Biochemist: The target is a short-chain dehydrogenase from Terribacillus: MYPYVCDLASFTSIHACAEALKTHLPVIDILINNAGIITPKKQYTADGLEMMMGVNHFGHFLLTNLLLGQIKAAPQGRIVVVSSGAYKIGKINLHDLDGTESYTPWRNYGHSKLANLLFTKELSLRLHHSNATVNALHPGAVSTSLGVDRHTGFGKKVHQLLRPFFQSPAKGADTALYLAESPEVQHVSGGYFYKRRIQEVKGQADNEELSKQLWAMSERKVGLTV

The starting design is an 87-residue minibinder: VSELLEIIRKFVSKLDEAENWDGPRVVEFELFDEDGDTYYVEGFAFVPASLPGKNVAVTVNVNVSDPDSGDVVPYSLIFVLPKDRDR

Modelled complex:
């Protein structure tokens, strides 16, 4: 297992990482977009984006696009996108793409997870002439510090009270490993999965025009187009 | 960069202590600065236990929490499992 620095909050870091990965892996069979953050305070990436949208969406968007040649070179390239049921509280506003005007931690997290589903939908269409697939998932409520402010103690006490309702890390990853490995889904693309089962998406997550618009605006935002 | 590399080395060391890498892990540890302040590090990593003949890349985030300010500094890295993993 080889760790590479890939700061998803820095387009410069992502470009450097992608070049290193292309040298090490001329073919990528499986890409898992697993990283995801929740920030209690509004923060900005090195590129001036709200941190959760910057890391969870724009960083992964750029990284995936830079590696797409290597993924398409695989016999059955698979892209697995870790989203969340929190997408249901998210909204994409094309006039405030990274959601800075009305920030709350959970809503802005929801925006980024909705963007993960829109990304998955549009990328699946762009991959339809290749053997590569892309699917998203909801891992369930995994017990981590991602939604807990460890330093105020408030979220810590709430997290301790709710602990029996969280899934183990192994259960949280089961659907991701299923999408990465199982022959059952080798021809499934553009799906959203929970507990190994495809789910219907609702609201903006089912909006094809929005997925296309977000893609085009994301390309400009990360510097893939002018 | 040097601070990020130290966090990455310790995070990877904690992952490598696992006897069975067949699933996801939460990795947690504390860092202490020269003044004795505690920084809390947590990351959620999962790596497919075995995909022989497959090149795998997985993005992972590591959160470093400052107990005094309540700030969270997110770091990201990518783990690569090449198809030929014997060294």
């Amino acid at each position: 297992m080889y760790p590479y620095v890939c700061d998803l909050a820095s387009f410069t870091s992502i470009h450097a990482c992608a070049e290193a990965l292309k040298t090490h892996l001329p073919v990528i069979d499986i890409l898992i977009n697993n990283a995801g953050i929740i920030t209690p305070k509004k923060q900005y990436t090195a590129d001036g984006l709200e941190m959760m949208m910057g890391v969870n969406h724009f960083g992964h968007f750029l990284l995936t696009n830079l590696l797409l040649g290597q993924i398409k070179a695989a016999p059955q390239g698979r892209i697995v996108v870790v989203s969340s049921g929190a997408y249901k509280i998210g909204k994409i506003n094309l006039h405030d793409l990274d959601g800075t005007e009305s920030y709350t931690p959970w809503r802005n997290y929801g925006h980024s997870k909705l963007a993960n589903l829109l990304f998955t939908k549009e990328l699946s269409l762009r991959l339809h002439h290749s053997n590569a697939t892309v699917n998203a998932l909801h891992p369930g409520a995994v017990s981590t510090s991602l939604g807990v402010d460890r330093h105020t103690g408030f979220g810590k006490k709430v997290h301790q009270l709710l602990r029996p309702f969280f899934q183990s890390p192994a259960k949280g990853a089961d659907t991701a490993l299923y999408l990465a490995e199982s022959p059952e889904v080798q021809h499934v693309s553009g799906g959203y999965f929970y507990k190994r089962r495809i789910q219907e998406v609702k609201g903006q997550a089912d909006n094809e025009e929005l997925s296309k618009q977000l893609w085009a605006m994301s390309e400009r935002k990360v510097g893939l187009t002018v | 960069v040097s601070e990020l590399l130290e966090i990455i080395r310790k995070f990877v060391s904690k992952l490598d202590e696992a006897e069975n890498w067949d699933g996801p892990r939460v990795v947690e540890f504390e860092l202490f600065d020269e003044d004795g302040d505690t920084y809390y590090v947590e990351g959620f990593a999962f790596v497919p236990a075995s995909l022989p003949g497959k090149n795998v890349a997985v993005t992972v985030n590591v959160n470093v929490s400052d107990p005094d300010s309540g700030d969270v500094v997110p770091y990201s890295l990518i783990f690569v499992l090449p198809k030929d993993r014997d060294r």

How does it sit?

Structural biologist: The structures and binding outcomes here are all predictions, with nothing measured. Binder strand 3 pairs with the target backbone from I30 to A35, and strand 4 with target Y2, Y4 and C6. Binder F46 rests against target I32, A173, A176 and L177. This design is our initial reference.

Biochemist: What does F44H do?

Structural biologist: Predicted binding is unchanged. In strand 2, phenylalanine touches target V142 and P169 and makes a backbone hydrogen bond to N34. Histidine exchanges these for target L146, so the original contacts seem dispensable.

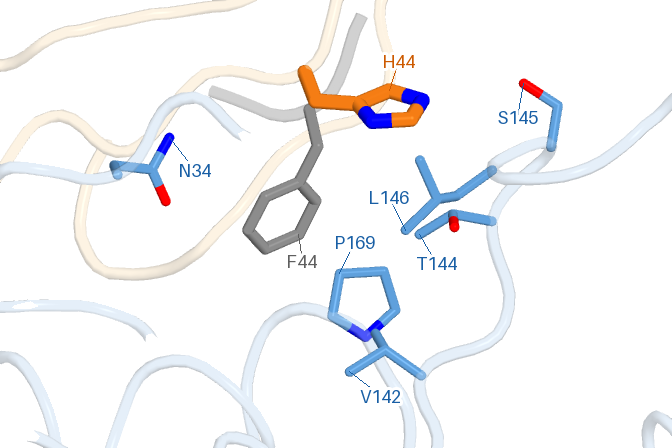
F44H near target N34, V142, L146 and P169, with the old side chain gray, the new one orange and target residues blue. Dashes in these pictures mark polar contacts in a single prediction; the discussion ignores those that don't recur across predictions.

Biochemist: And R25N+D71E+F79T?

Structural biologist: Predicted binding stays about level. Binder 25 stops grazing target P169, 71 loses its salt bridge to target K41, and 79 keeps target M1 but releases P3. Together these losses appear tolerable.

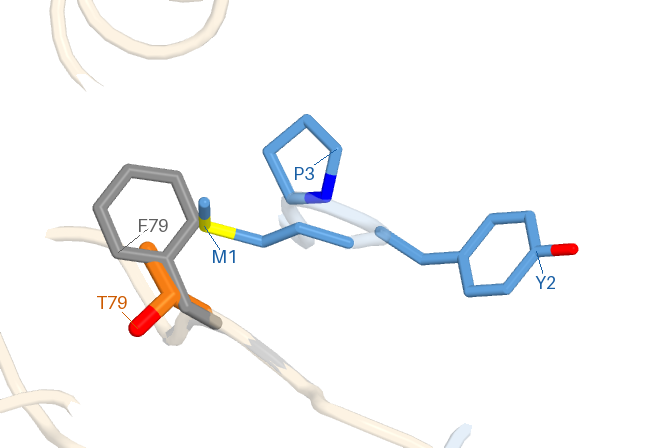
F79T beside target M1, Y2 and P3.

Biochemist: What about E42D?

Structural biologist: Again, predicted binding is unchanged. The strand 2 glutamate hydrogen-bonds to target S145, which the shorter aspartate hardly reaches. Those bonds probably add little.

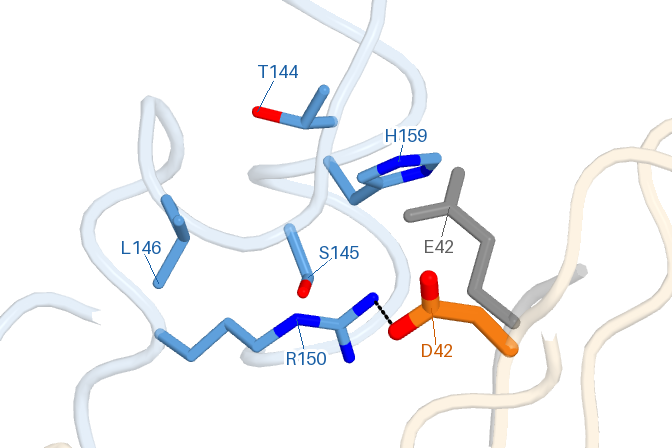
E42D with target T144, S145 and R150.

Biochemist: How does P52K fare?

Structural biologist: Predicted binding is improved, making this candidate the reference. Neither residue in this binder loop holds a steady target contact. Elsewhere, binder E28 gains a salt bridge to target R163, and binder V47 meets target M1. Removing proline may relax the loop, but that is an inference.

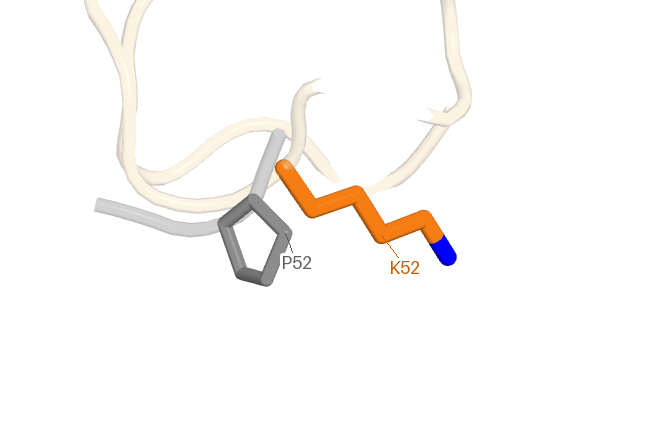
P52K, with no target residue near enough to draw.

Biochemist: And its neighbor, G53A?

Structural biologist: That reduces predicted binding. Alanine adds contacts with target D29, I30 and E181, while binder K54 loses its hold on D29 and I30. The loop may need a backbone shape that glycine adopts more easily.

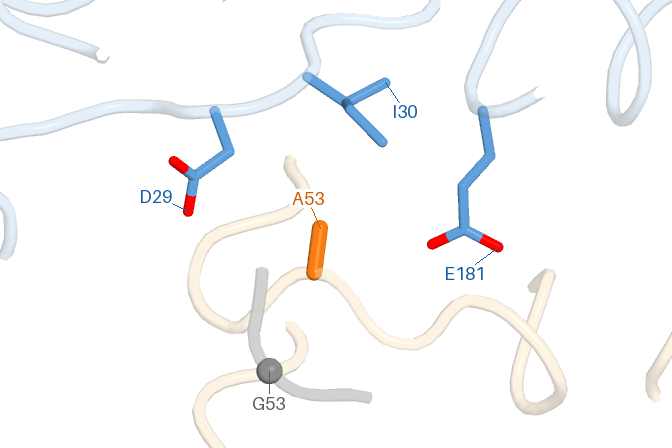
G53A beside target D29, I30 and E181.

Biochemist: What happens with I78V?

Structural biologist: Predicted binding holds steady. Valine keeps strand 4's backbone bonding to target Y4 and its packing against C6 and L21, trading Y4 packing for C17. Both side chains are branched, hydrophobic and well suited to strands.

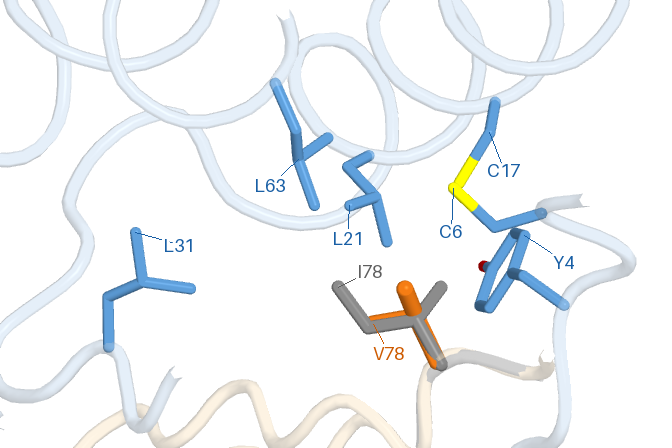
I78V among target Y4, C6, C17 and L21.

Biochemist: And within P24M+S76T+I78V?

Structural biologist: There is no real change in predicted binding. Binder M24 touches target P169 and A173 instead of A170, T76 adds hydrogen bonds to the target backbone at C6 and L8, and V78 behaves as before. The extra bonds bring the combination no evident gain.

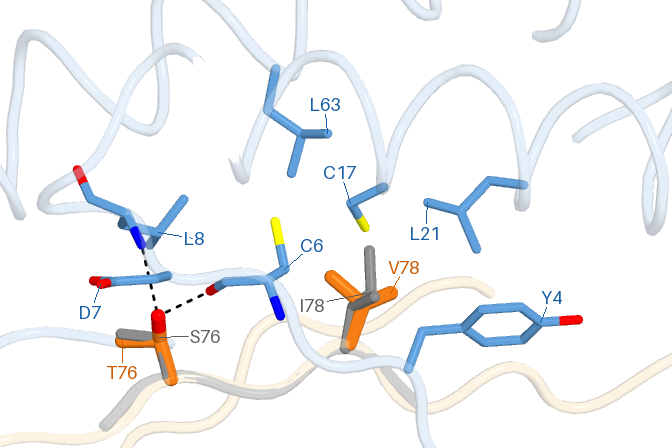
I78V+S76T with target Y4, C6, L8 and L21.

Biochemist: What does P82L give?

Structural biologist: Reduced predicted binding. Just beyond strand 4, proline lies against target Y2. Leucine keeps that and adds target L25, but binder E42 loses a salt bridge to target R163. Proline's rigidity may matter more than added hydrophobic surface.

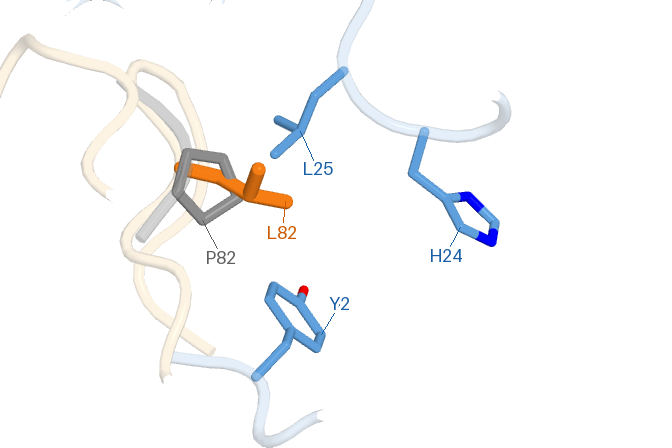
P82L near target Y2, H24 and L25.

Biochemist: How about F11L+V60N+L77F?

Structural biologist: Predicted binding improves, and this becomes the reference, with K52 retained. In strand 3, valine only brushes target N34 and A35, whereas asparagine's amide can offer a hydrogen bond, and one forms with N34. Binder 11 has no steady target contact and 77 only glancing ones, before and after, although helix 1 gains packing on target V5. The new bond is a plausible contributor, but no mutation is isolated.

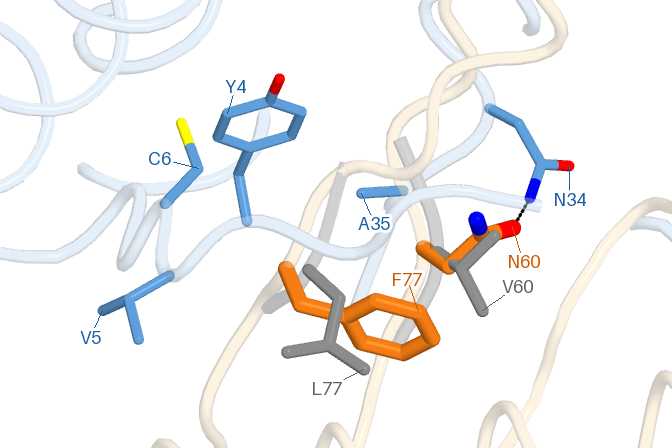
V60N+L77F with target Y4, C6, N34 and A35.

Biochemist: And S50L+N60Y+G70W?

Structural biologist: Predicted binding is sharply reduced, and the pose shifts. Binder Y60 loses the hydrogen bond to target N34, W70 now lies against target R150 and T152, and L50 skims target E181 instead of L177. The added bulk may unseat the binder, though the blame cannot be divided.

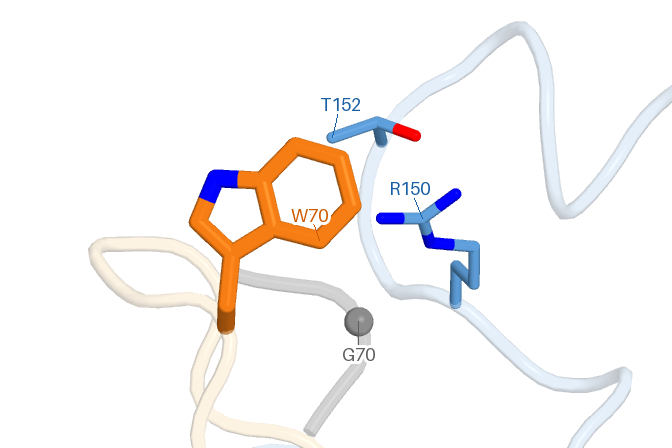
G70W near target R150 and T152, with the old binder laid onto the new pose.

Biochemist: What comes of K54M+A57D+P82E?

Structural biologist: A large reduction in predicted binding, with no reliable placement of the binder. In the reference, binder K54 touches target D29 and I30, A57 pairs with the target backbone at I30 and I32, and P82 meets target Y2. Aspartate is a poor strand former and would bring charge into hydrophobic surroundings, but any of these mutations could be responsible.

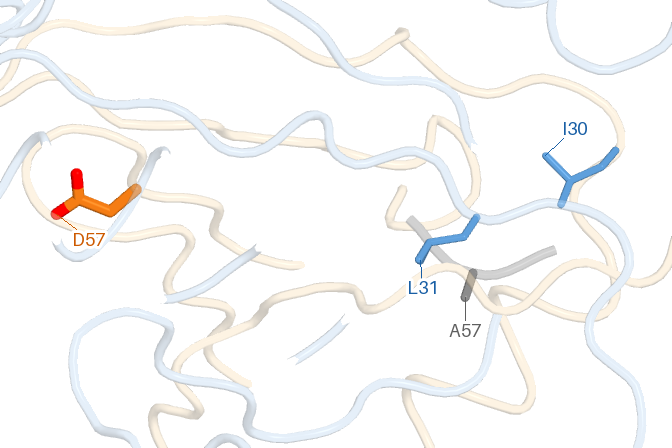
A57D beside target I30 and L31, with the variant laid onto the earlier design's pose.

Biochemist: What about N55A?

Structural biologist: Predicted binding is reduced. At the entrance to strand 3, alanine preserves backbone bonds to target D29 and I30, but loses asparagine's packing on target L25 and its hydrogen bond to the V27 backbone. The amide probably secures this end of the pairing.

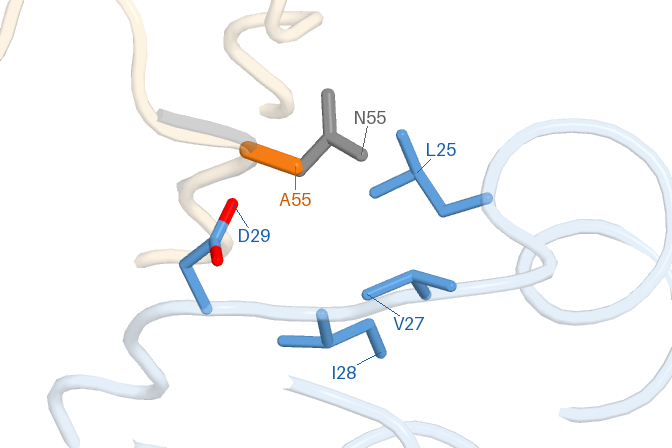
N55A with target L25, V27 and D29.

Biochemist: And N61I?

Structural biologist: It reduces predicted binding. Further along strand 3, isoleucine touches target A35, G36 and I37, but cannot reproduce asparagine's hydrogen bond to the G36 backbone. This loop seems to favor a polar partner.

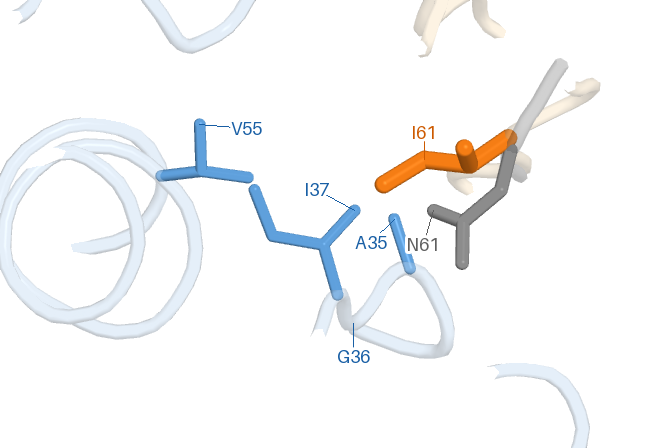
N61I against target A35, G36 and I37.

Biochemist: How does P82W compare?

Structural biologist: Predicted binding is greatly reduced, even though tryptophan reaches target H24 and L25 as well as Y2. As with leucine, binder K54 loses target I30. Both results suggest that a compact, rigid residue fits best here.

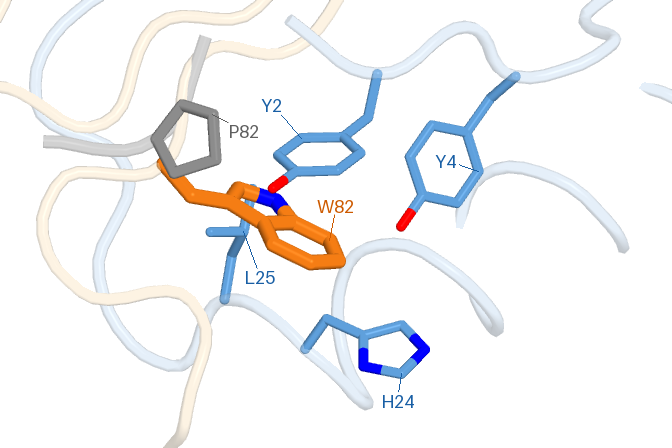
P82W near target Y2, H24 and L25.

Biochemist: What does E28Y do?

Structural biologist: Predicted binding is reduced. In the current reference this strand 1 glutamate has no steady target contact, nor does tyrosine in its place, so direct contacts leave the result unexplained. Losing a negative charge near target R163 might contribute.

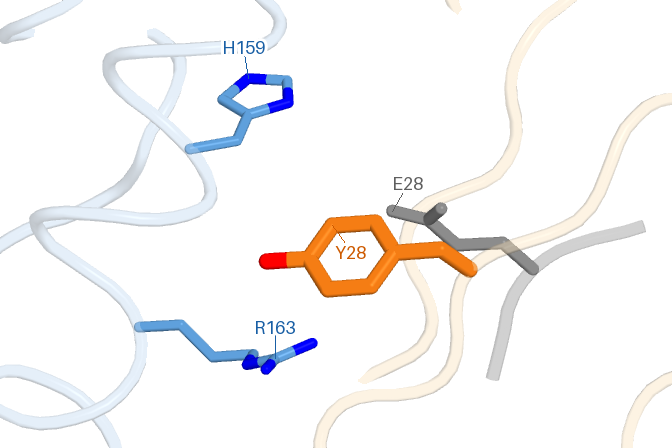
E28Y with target H159 and R163.

Biochemist: And D71E alone?

Structural biologist: It leaves predicted binding unchanged. This strand 4 aspartate no longer bridges to target K41 in the reference, and glutamate keeps the charge without finding a steady partner.

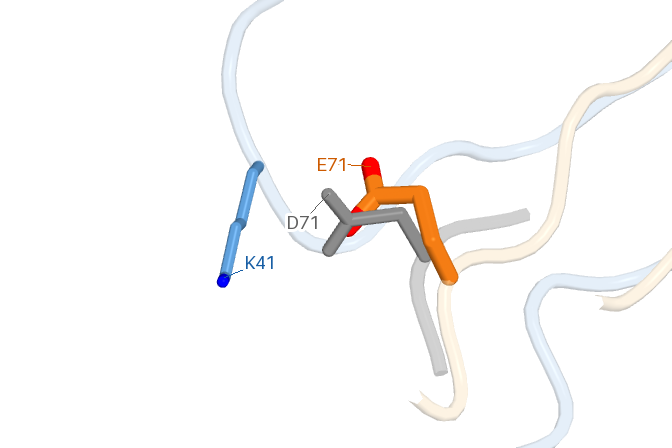
D71E near target K41.

Biochemist: Which design comes out best?

Structural biologist: The one carrying F11L+P52K+V60N+L77F. Its predicted binding is greatly improved over the start, with a confidently modelled interface.

Its sequence is: VSELLEIIRKLVSKLDEAENWDGPRVVEFELFDEDGDTYYVEGFAFVPASLKGKNVAVTNNVNVSDPDSGDVVPYSFIFVLPKDRDR

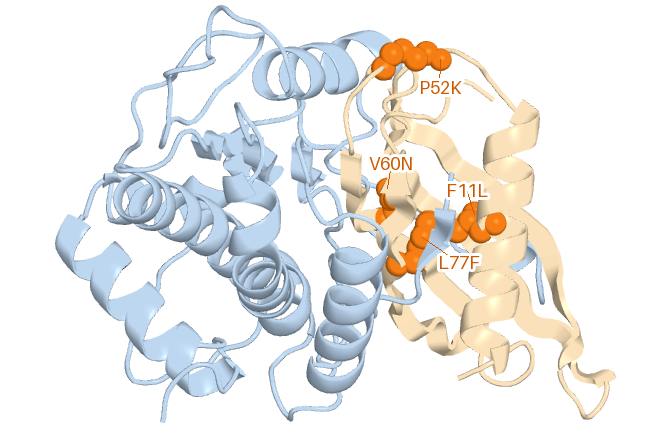
The whole final complex, with the target pale blue, the binder pale orange and side chains that differ from the start as orange spheres.

Biochemist: So what does this target want?

Structural biologist: The predictions favor backbone pairing through binder 55, 57 and 59 with target D29 to A35, and through binder 78 and 80 with target Y4 and Y2. Hydrophobic side chains support this, with isoleucine or valine at 78 against target C6 and L21. Binder F46 against target I32 and L177, and T59 bonding to target H60, persist in the models but are untested by mutation.

Asparagines are favored at binder 55 and 61, where they bond to the target backbone, and probably at 60, facing target N34. So are glycine at 53, proline at 82, glutamate at 28 and lysine over proline at 52. Binder 42, 44 and 71 tolerate the substitutions tried. The predictions argue against bulk at 82, against trading those hydrogen bonds for hydrophobic contact and, less certainly, against charge at 57.